The target is the outer membrane lipoprotein carrier protein LolA from Sphingomonadaceae, or possibly one domain of it.

Target sequence: MSLFFLSARLLTPAAVVAALSGGAAVAQTANPLQHVERSLAATQSLTADFVQTDGRNRSVRGTLQLKRPGRVRFDYGAGANMLLVGNGKTLTFIDYDVGQKNSWQIGNSPLSILLSPQPNLGRIARVLPSKDPRVVLIRARDPRRPEFGTIIMAFVKTPSAPGGLLLEGWTAFDAQNKRTTVKLDNQRYNVAIPENAFSYAEPKRRG

Starting nanobody, numbered sequentially along its chain: EVQLVESGGGLVQAGGSLRLSCVASGIDPLSYAMAWYRQPPGNERDWVATILFSRTLYADSVKGRFTVSRDNAKNTLYLQMNSLEPEDTATYYCWDLIRMIWGQGTLVTVSS

This is the structural model for those sequences.
Amino acid sequence: MSLFFLSARLLTPAAVVAALSGGAAVAQTANPLQHVERSLAATQSLTADFVQTDGRNRSVRGTLQLKRPGRVRFDYGAGANMLLVGNGKTLTFIDYDVGQKNSWQIGNSPLSILLSPQPNLGRIARVLPSKDPRVVLIRARDPRRPEFGTIIMAFVKTPSAPGGLLLEGWTAFDAQNKRTTVKLDNQRYNVAIPENAFSYAEPKRRG
Amino acid sequence: EVQLVESGGGLVQAGGSLRLSCVASGIDPLSYAMAWYRQPPGNERDWVATILFSRTLYADSVKGRFTVSRDNAKNTLYLQMNSLEPEDTATYYCWDLIRMIWGQGTLVTVSS
């Protein structure tokens, strides 16, 4: 009479759990952050016009040349007479009018997100909410490097752009929460850029 | 402590026009990414239009009838609404996509 209570204990819960794992596979098809990573990784070079605007609505314009990994040129033109250039290791800012030059490692810059050969945004970035189906905004802040502040990058879904995302621009907030906004225009992707685009003339010393 | 304040809502006949304003207060200008949303009575808040720098994007239901714009000198976002239909009746909200803040809303009622 005592052995008939064992029939309910022969359940196979592992088969039920395995059948439900299909939901995780569906969740992997709609990840906007991975979409941005693919777009950045597929961008080997970029040329564009830019307008840079500070928190007091003061603007300067120029041209951008970017070549992955680590090479970048922001040329502020003859009117501003300033240059920001990266050669793959060092980022150098030059003000030719006052003859000043400042240099630092590219890894010590919030621009490293754009310049990394292997973008990995999962630790530092999140997608900002939007019901506009064509706009993707990401906010990146490295909690290990609070001195970098925050960058918010804006993309528009564009089938002809690398990975289907066109970079419209970004806003950077420095450690003192000072805002710099960069709007891009006339973006051309994966075009040839000569290596001498990432060199610079030494400024004349002024004091 | 940026606050967004909508105005310009009201009662309008079908086929009419209305211009909504959203003014940002505080020391910072409008964000480069702003949007208009609307909440019809008894429904969820739905996306209407986005302005991202100079690029404008519209929901299919309002395309060709509504125009989003901004005046950075006045720190003001606009929504020009033309050829209004009773289905456009809603509370309209501006949304700052960068700061993730809502305005208070302004009611638009379109009568037939």
């Amino acid at each position: 009479m005592s052995l008939f209570f064992l029939s309910a204990r022969l359940l196979t819960p592992a088969a039920v759990v395995a059948a439900l794992s299909g939901g995780a596979a569906v969740a992997q098809t709609a990840n906007p952050l991975q979409h941005v990573e693919r777009s950045l990784a597929a961008t080997q070079s970029l040329t564009a016009d830019f307008v840079q605007t500070d928190g007091r609505n003061r603007s300067v314009r120029g041209t951008l040349q970017l070549k992955r990994p680590g090479r970048v040129r922001f040329d502020y033109g003859a009117g501003a007479n300033m240059l920001l250039v990266g050669n793959g290791k060092t980022l150098t800012f030059i003000d030719y009018d006052v003859g000043q030059k400042n240099s630092w490692q590219i890894g010590n810059s919030p621009l490293s997100i754009l310049l990394s050969p292997q973008p990995n945004l999962g630790r530092i970035a999140r997608v900002l909410p939007s019901k506009d189906p064509r706009v993707v905004l990401i906010r990146a802040r490295d909690p290990r490097r609070p001195e970098f502040g925050t960058i918010i990058m804006a993309f528009v879904k564009t089938p002809s752009a690398p990975g289907g995302l066109l970079l419209e621009g970004w806003t950077a907030f420095d450690a003192q929460n000072k805002r710099t906004t960069v709007k891009l225009d006339n973006q051309r992707y994966n075009v040839a850029i000569p290596e001498n685009a990432f060199s610079y003339a030494e400024p004349k010393r002024r004091g | 402590e940026v606050q967004l304040v909508e105005s310009g809502g009201g009662l309008v006949q079908a086929g009419g026009s209305l211009r909504l304003s959203c003014v940002a207060s505080g020391i910072d200008p409008l964000s480069y990414a702003m949007a208009w949303y609307r909440q019809p009575p008894g429904n969820e808040r739905d996306w209407v239009a986005t302005i991202l720098f100079s690029r404008t994007l519209y929901a299919d239901s309002v395309k060709g009838r509504f125009t989003v714009s901004r005046d950075n000198a006045k720190n003001t976002l606009y929504l020009q609404m033309n050829s209004l239909e009773p289905e456009d009746t809603a509370t309209y909200y501006c949304w700052d996509l960068i700061r993730m803040i809502w305005g208070q809303g302004t009611l638009v009622t379109v009568s037939s």

All structures and binding outcomes here come from computation, and none has been measured.

Problem: Say whether T50N, in the binder's CDR2, raises predicted binding.

Solution: It doesn't; it lowers it. Thr50 hydrogen-bonds to target Asp132, whereas the longer Asn only grazes that loop. Binder Tyr37 and Arg45 also lose their hydrogen bonds to target Lys131. New contacts from CDR1 apparently cannot compensate, and the starting design remains the parent sequence.

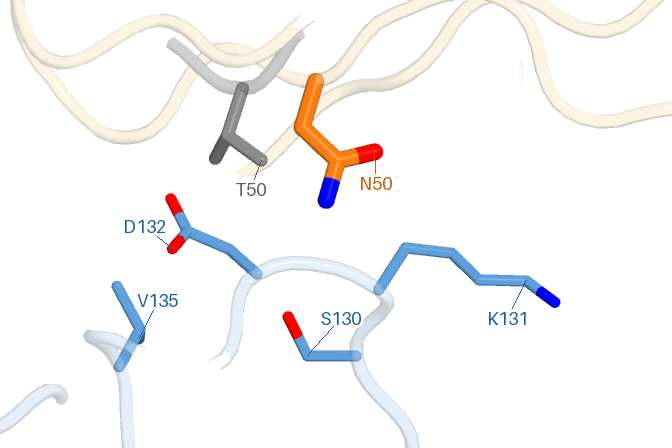
T50N near target Ser130, Lys131 and Asp132, with the old side chain gray, the new one orange and target residues blue. The close-ups each come from a single predicted structure, whose polar contacts are dashed; the text follows the consensus of the predictions, so the two can differ.

Problem: Would the CDR2 variant L57W be expected to bind less well than the parent sequence?

Solution: Yes, far less well. Trp keeps Leu57's contacts with target Asp132 and Arg134 and adds Val135 and Val156, but binder Tyr58 loses its backbone hydrogen bond to Arg134. The bulky double ring may push the neighboring backbone out of place.

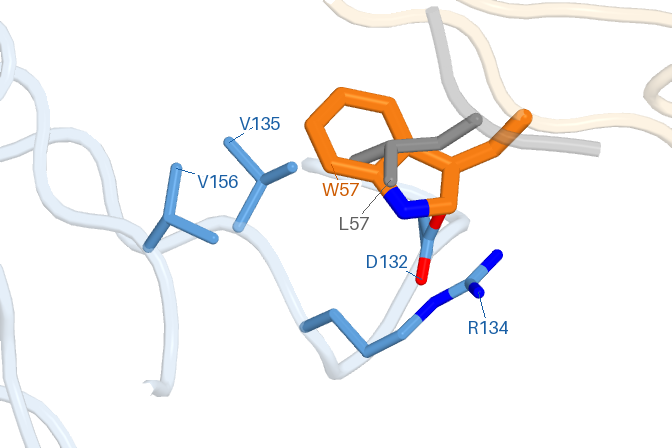
L57W beside target Asp132, Arg134, Val135 and Val156.

Problem: What would you expect F53K, in CDR2, to do to binding strength, if anything?

Solution: The prediction is a large loss. Phe53 lies across target Glu168, Gly169, Thr181 and Lys183, while the Lys variant cannot be placed reliably. A flexible, charged chain is probably a poor substitute for a flat ring here.

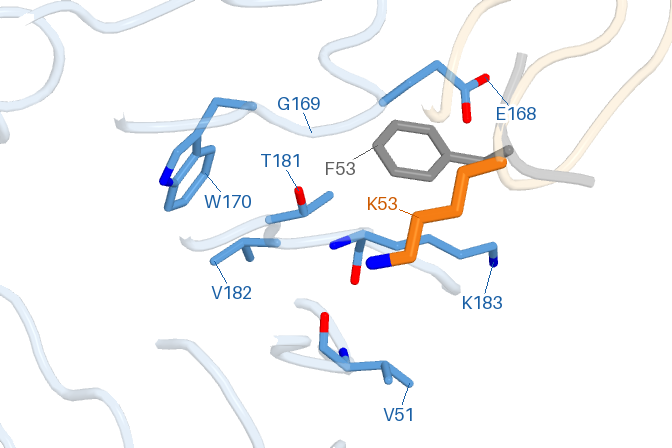
F53K overlaid on the parent's pose, near target Glu168, Gly169, Thr181 and Lys183.

Problem: Does the CDR3 variant I98L retain less predicted affinity than the parent sequence?

Solution: No, it retains about the same. Ile98 touches target Ile152 and Phe173, and Leu keeps only Ile152. This hydrophobic patch seems to tolerate either branching pattern. The parent sequence is unchanged.

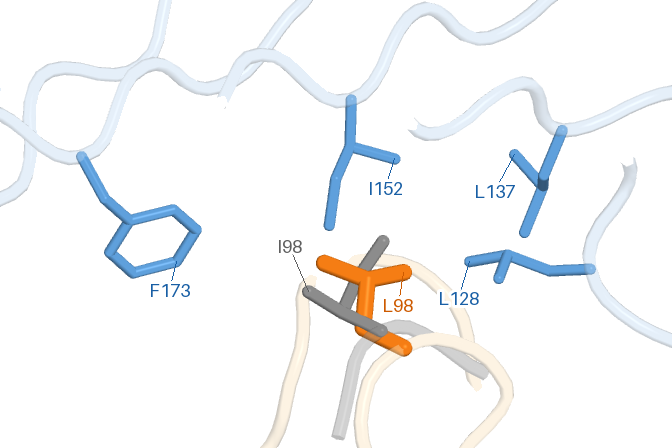
I98L beside target Ile152 and Phe173.

Problem: Say whether L57F, in CDR2, raises predicted binding.

Solution: It does. Phe gives up Leu's contact with target Asp132, keeps Arg134 and gains Val135 and Val156. Trp reaches those valines too, but Phe preserves binder Tyr58's backbone hydrogen bond, suggesting that a single ring covers the hydrophobic surface without crowding. L57F joins the parent sequence.

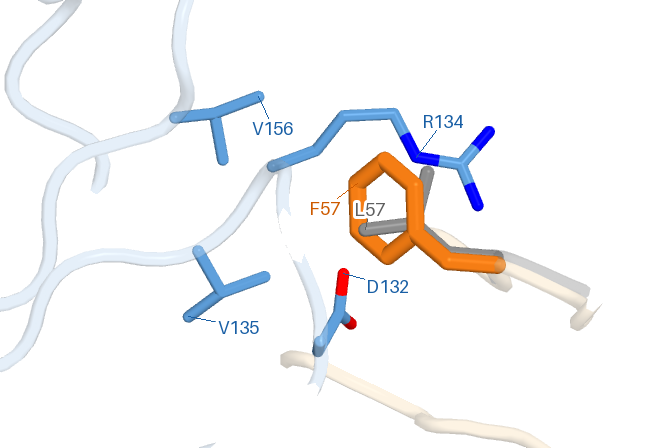
L57F among target Asp132, Arg134, Val135 and Val156.

Problem: Would F57Y, at the same position, be expected to bind less well than the new parent sequence?

Solution: Yes, less well. Tyr still meets target Arg134 and Val135 but loses Val156, and binder Met100 leaves target Pro129. The added hydroxyl may suit the nonpolar valines poorly, so Phe57 stays.

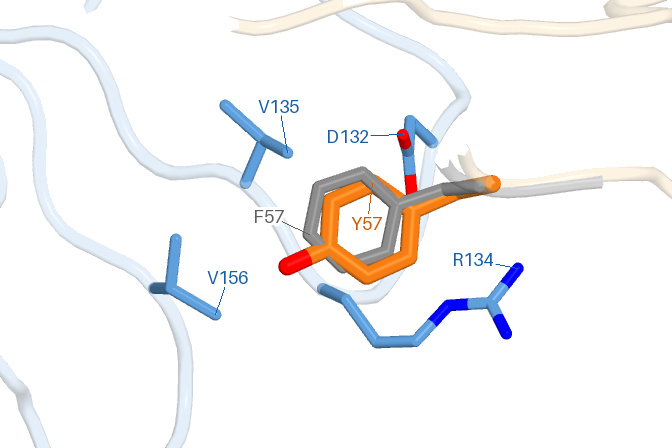
F57Y near target Arg134, Val135 and Val156.

Problem: How would you expect P29F, in CDR1, to affect binding strength?

Solution: Hardly at all, by prediction. Pro29 rests against target Arg179, whereas Phe touches target Asn57 instead. The exchange appears roughly even, and Pro stays.

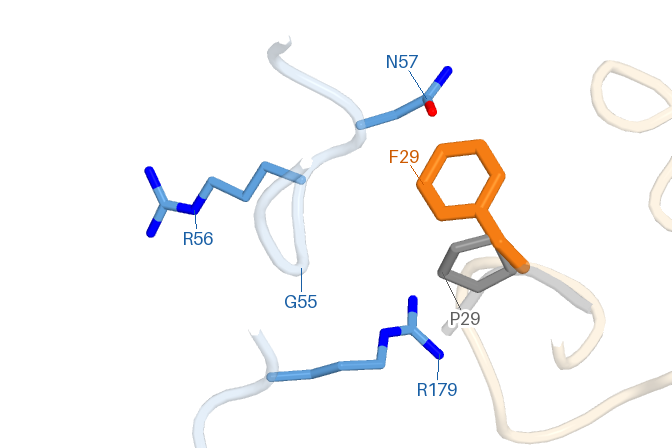
P29F near target Asn57 and Arg179.

Problem: Does the P29W variant retain less predicted affinity than the parent sequence?

Solution: No, about the same. Trp, like Pro, contacts target Arg179. Aromatic rings can stack with arginine, but the extra surface brings no apparent benefit here, and Pro again stays.

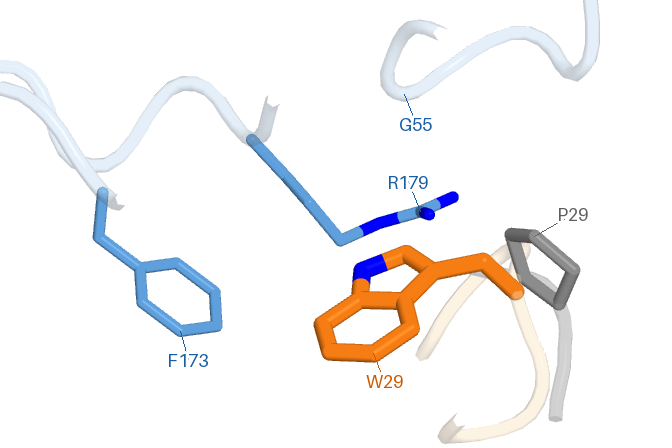
P29W near target Phe173 and Arg179.

Problem: Say whether Y58R, in CDR2, raises predicted binding.

Solution: It doesn't; the prediction is flat. Both Tyr and Arg hydrogen-bond to target Arg134 through their own backbone, which probably explains why the side chain matters little. Tyr58 is kept.

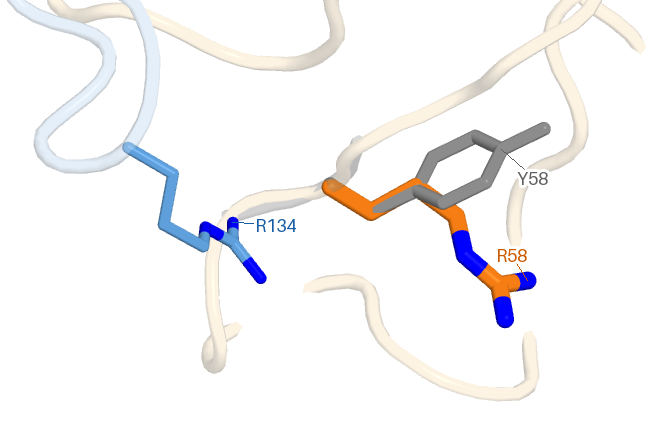
Y58R beside target Arg134.

Problem: Would the CDR2 variant R55F be expected to bind less well than the parent sequence?

Solution: Yes, much less well. Arg55 lies against target Glu168 and forms a salt bridge with it. Phe cannot pair with that negative charge, a likely reason the variant has no dependable modelled position on the target.

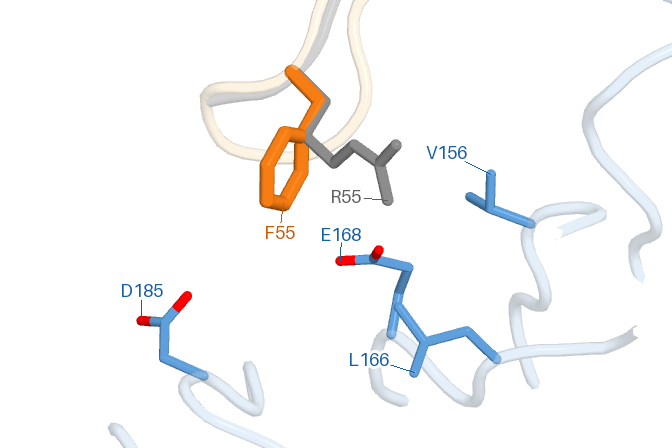
R55F overlaid on the parent's pose, near target Val156, Leu166 and Glu168.

Problem: What, if anything, would you expect D28G, in CDR1, to do to binding?

Solution: Probably nothing, says the prediction. Asp28 only brushes target Arg179, and Gly makes no lasting contact. Binder Met100 also leaves target Pro129, with no evident cost. The mutation is not kept.

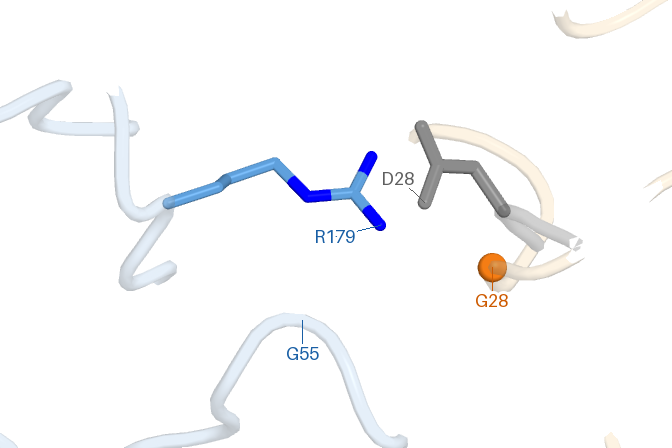
D28G near target Gly55 and Arg179.

Problem: Does the CDR2 variant L52Q retain less predicted affinity than the parent sequence?

Solution: Yes, far less. Leu52 nestles against target Val135, Ala154 and Glu168. Gln still touches Val135 and Ala154, and it hydrogen-bonds to Glu168 and the backbone of target Phe155. Those bonds may not repay the cost of stripping water from an amide in a largely hydrophobic site.

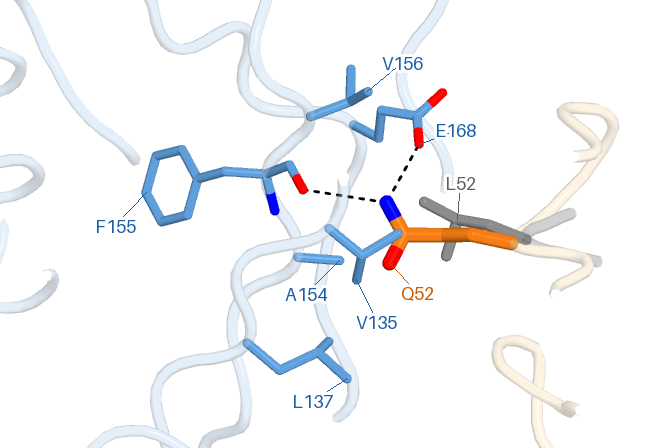
L52Q among target Val135, Ala154, Phe155 and Glu168.

Problem: Say whether D28Y, in CDR1, raises predicted binding.

Solution: It doesn't; little changes. Tyr loses Asp28's faint contact with target Arg179 and finds no steady partner despite its size. Asp28 stays.

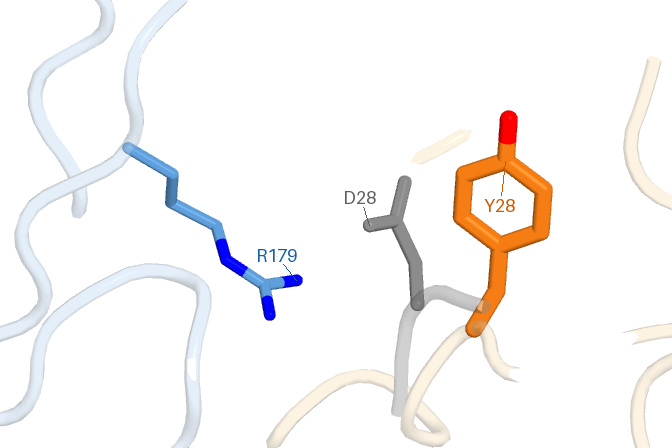
D28Y near target Arg179.

Problem: Would the CDR2 variant T50P be expected to bind less well than the parent sequence?

Solution: Yes, far less well. Pro lacks the hydroxyl that lets Thr50 hydrogen-bond to target Asp132, and it may also distort the backbone. The modelled complex becomes too uncertain to read. With Asn also faring worse, the site seems to suit Thr's short polar side chain.

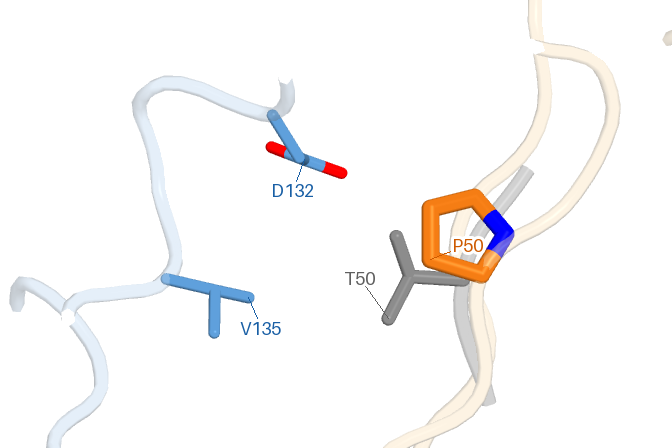
T50P near target Asp132 and Val135.

Problem: What would you expect L97P, in CDR3, to do to binding strength?

Solution: It is predicted to strengthen it. Leu and Pro both touch target Leu137, and binder Met100 loses target Pro129, so the contacts do not explain the gain. Proline might steady CDR3 in a useful shape. L97P joins L57F in the parent sequence.

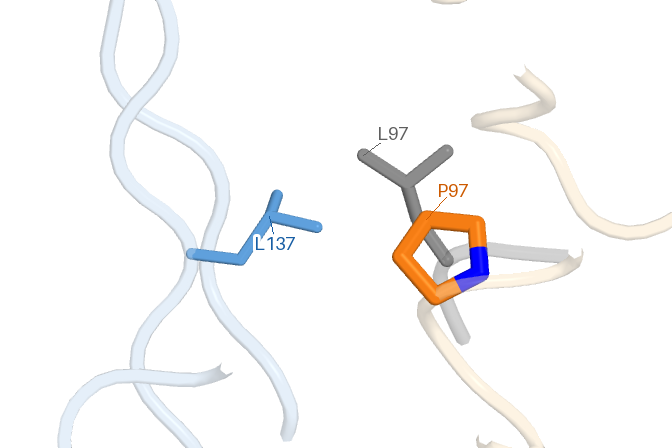
L97P beside target Leu137.

Problem: Does the CDR1 variant D28S retain less predicted affinity than this parent sequence?

Solution: No, about the same. Ser drops Asp28's marginal contact with target Arg179 and makes no stable replacement. As with Gly and Tyr, the position appears peripheral, and Asp stays.

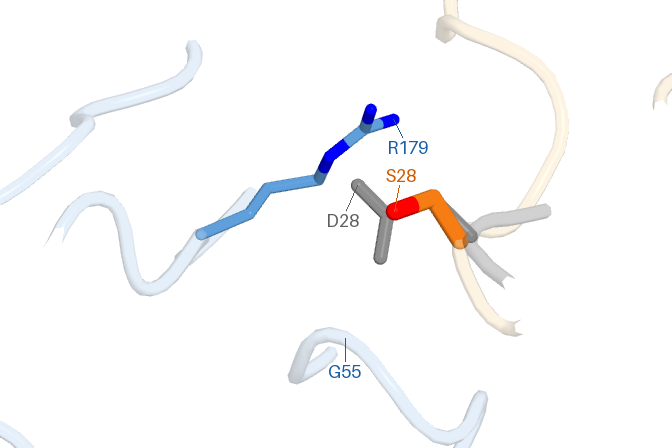
D28S near target Gly55 and Arg179.

Problem: Say whether F53N, in CDR2, raises predicted binding.

Solution: It doesn't; it lowers it sharply. Asn hydrogen-bonds to target Glu168, Lys183 and the Leu184 backbone, but gives up Phe's contacts with Gly169 and Thr181. Binder Tyr32 also loses its hydrogen bond to the backbone of target Ile152 and its contact with Thr171. Together with the Lys round, this suggests that broad nonpolar coverage matters more here than polar partners.

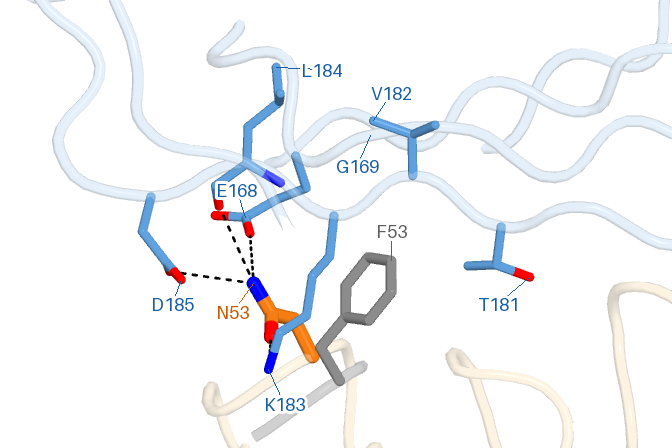
F53N among target Glu168, Gly169, Thr181, Lys183 and Leu184.

The best design carries L57F and L97P, has a confidently modelled interface, and is predicted to bind far better than the start.

Final sequence: EVQLVESGGGLVQAGGSLRLSCVASGIDPLSYAMAWYRQPPGNERDWVATILFSRTFYADSVKGRFTVSRDNAKNTLYLQMNSLEPEDTATYYCWDPIRMIWGQGTLVTVSS

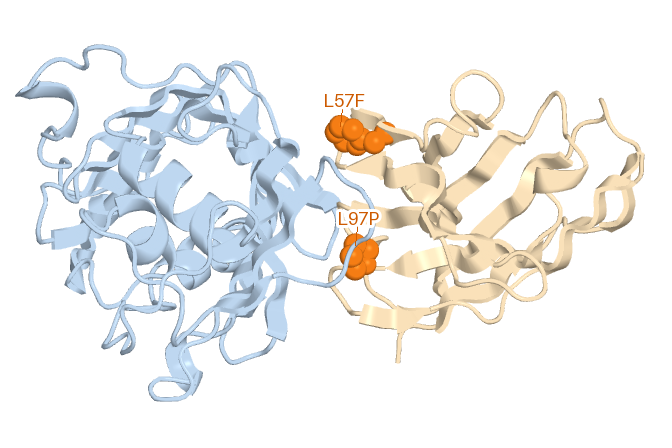
The final complex, with the target pale blue, the binder pale orange and the side chains that differ from the start as orange spheres.

Against this target, the predictions favor a CDR2 that lays nonpolar side chains over the target's strands: Leu52 at Val135 and Ala154, Phe53 across Gly169 and Thr181, and Phe57 at Val135 and Val156. They also favor specific polar pairs, binder Thr50 with target Asp132 and binder Arg55 with target Glu168. In CDR3, Pro is preferred to Leu at position 97, and Ile or Leu serves at 98.

Binder Tyr32 on the strands, the framework residues around target Lys131, and the Tyr58 backbone bond to target Arg134 look worth preserving, though the evidence for them is indirect. Binder side chains at 28, 29 and 58 tolerate the changes tried. The predictions advise against polar replacements at 52 and 53, Trp or Tyr in place of Phe57, Asn or Pro at 50, and trading Arg55's charge for a nonpolar ring.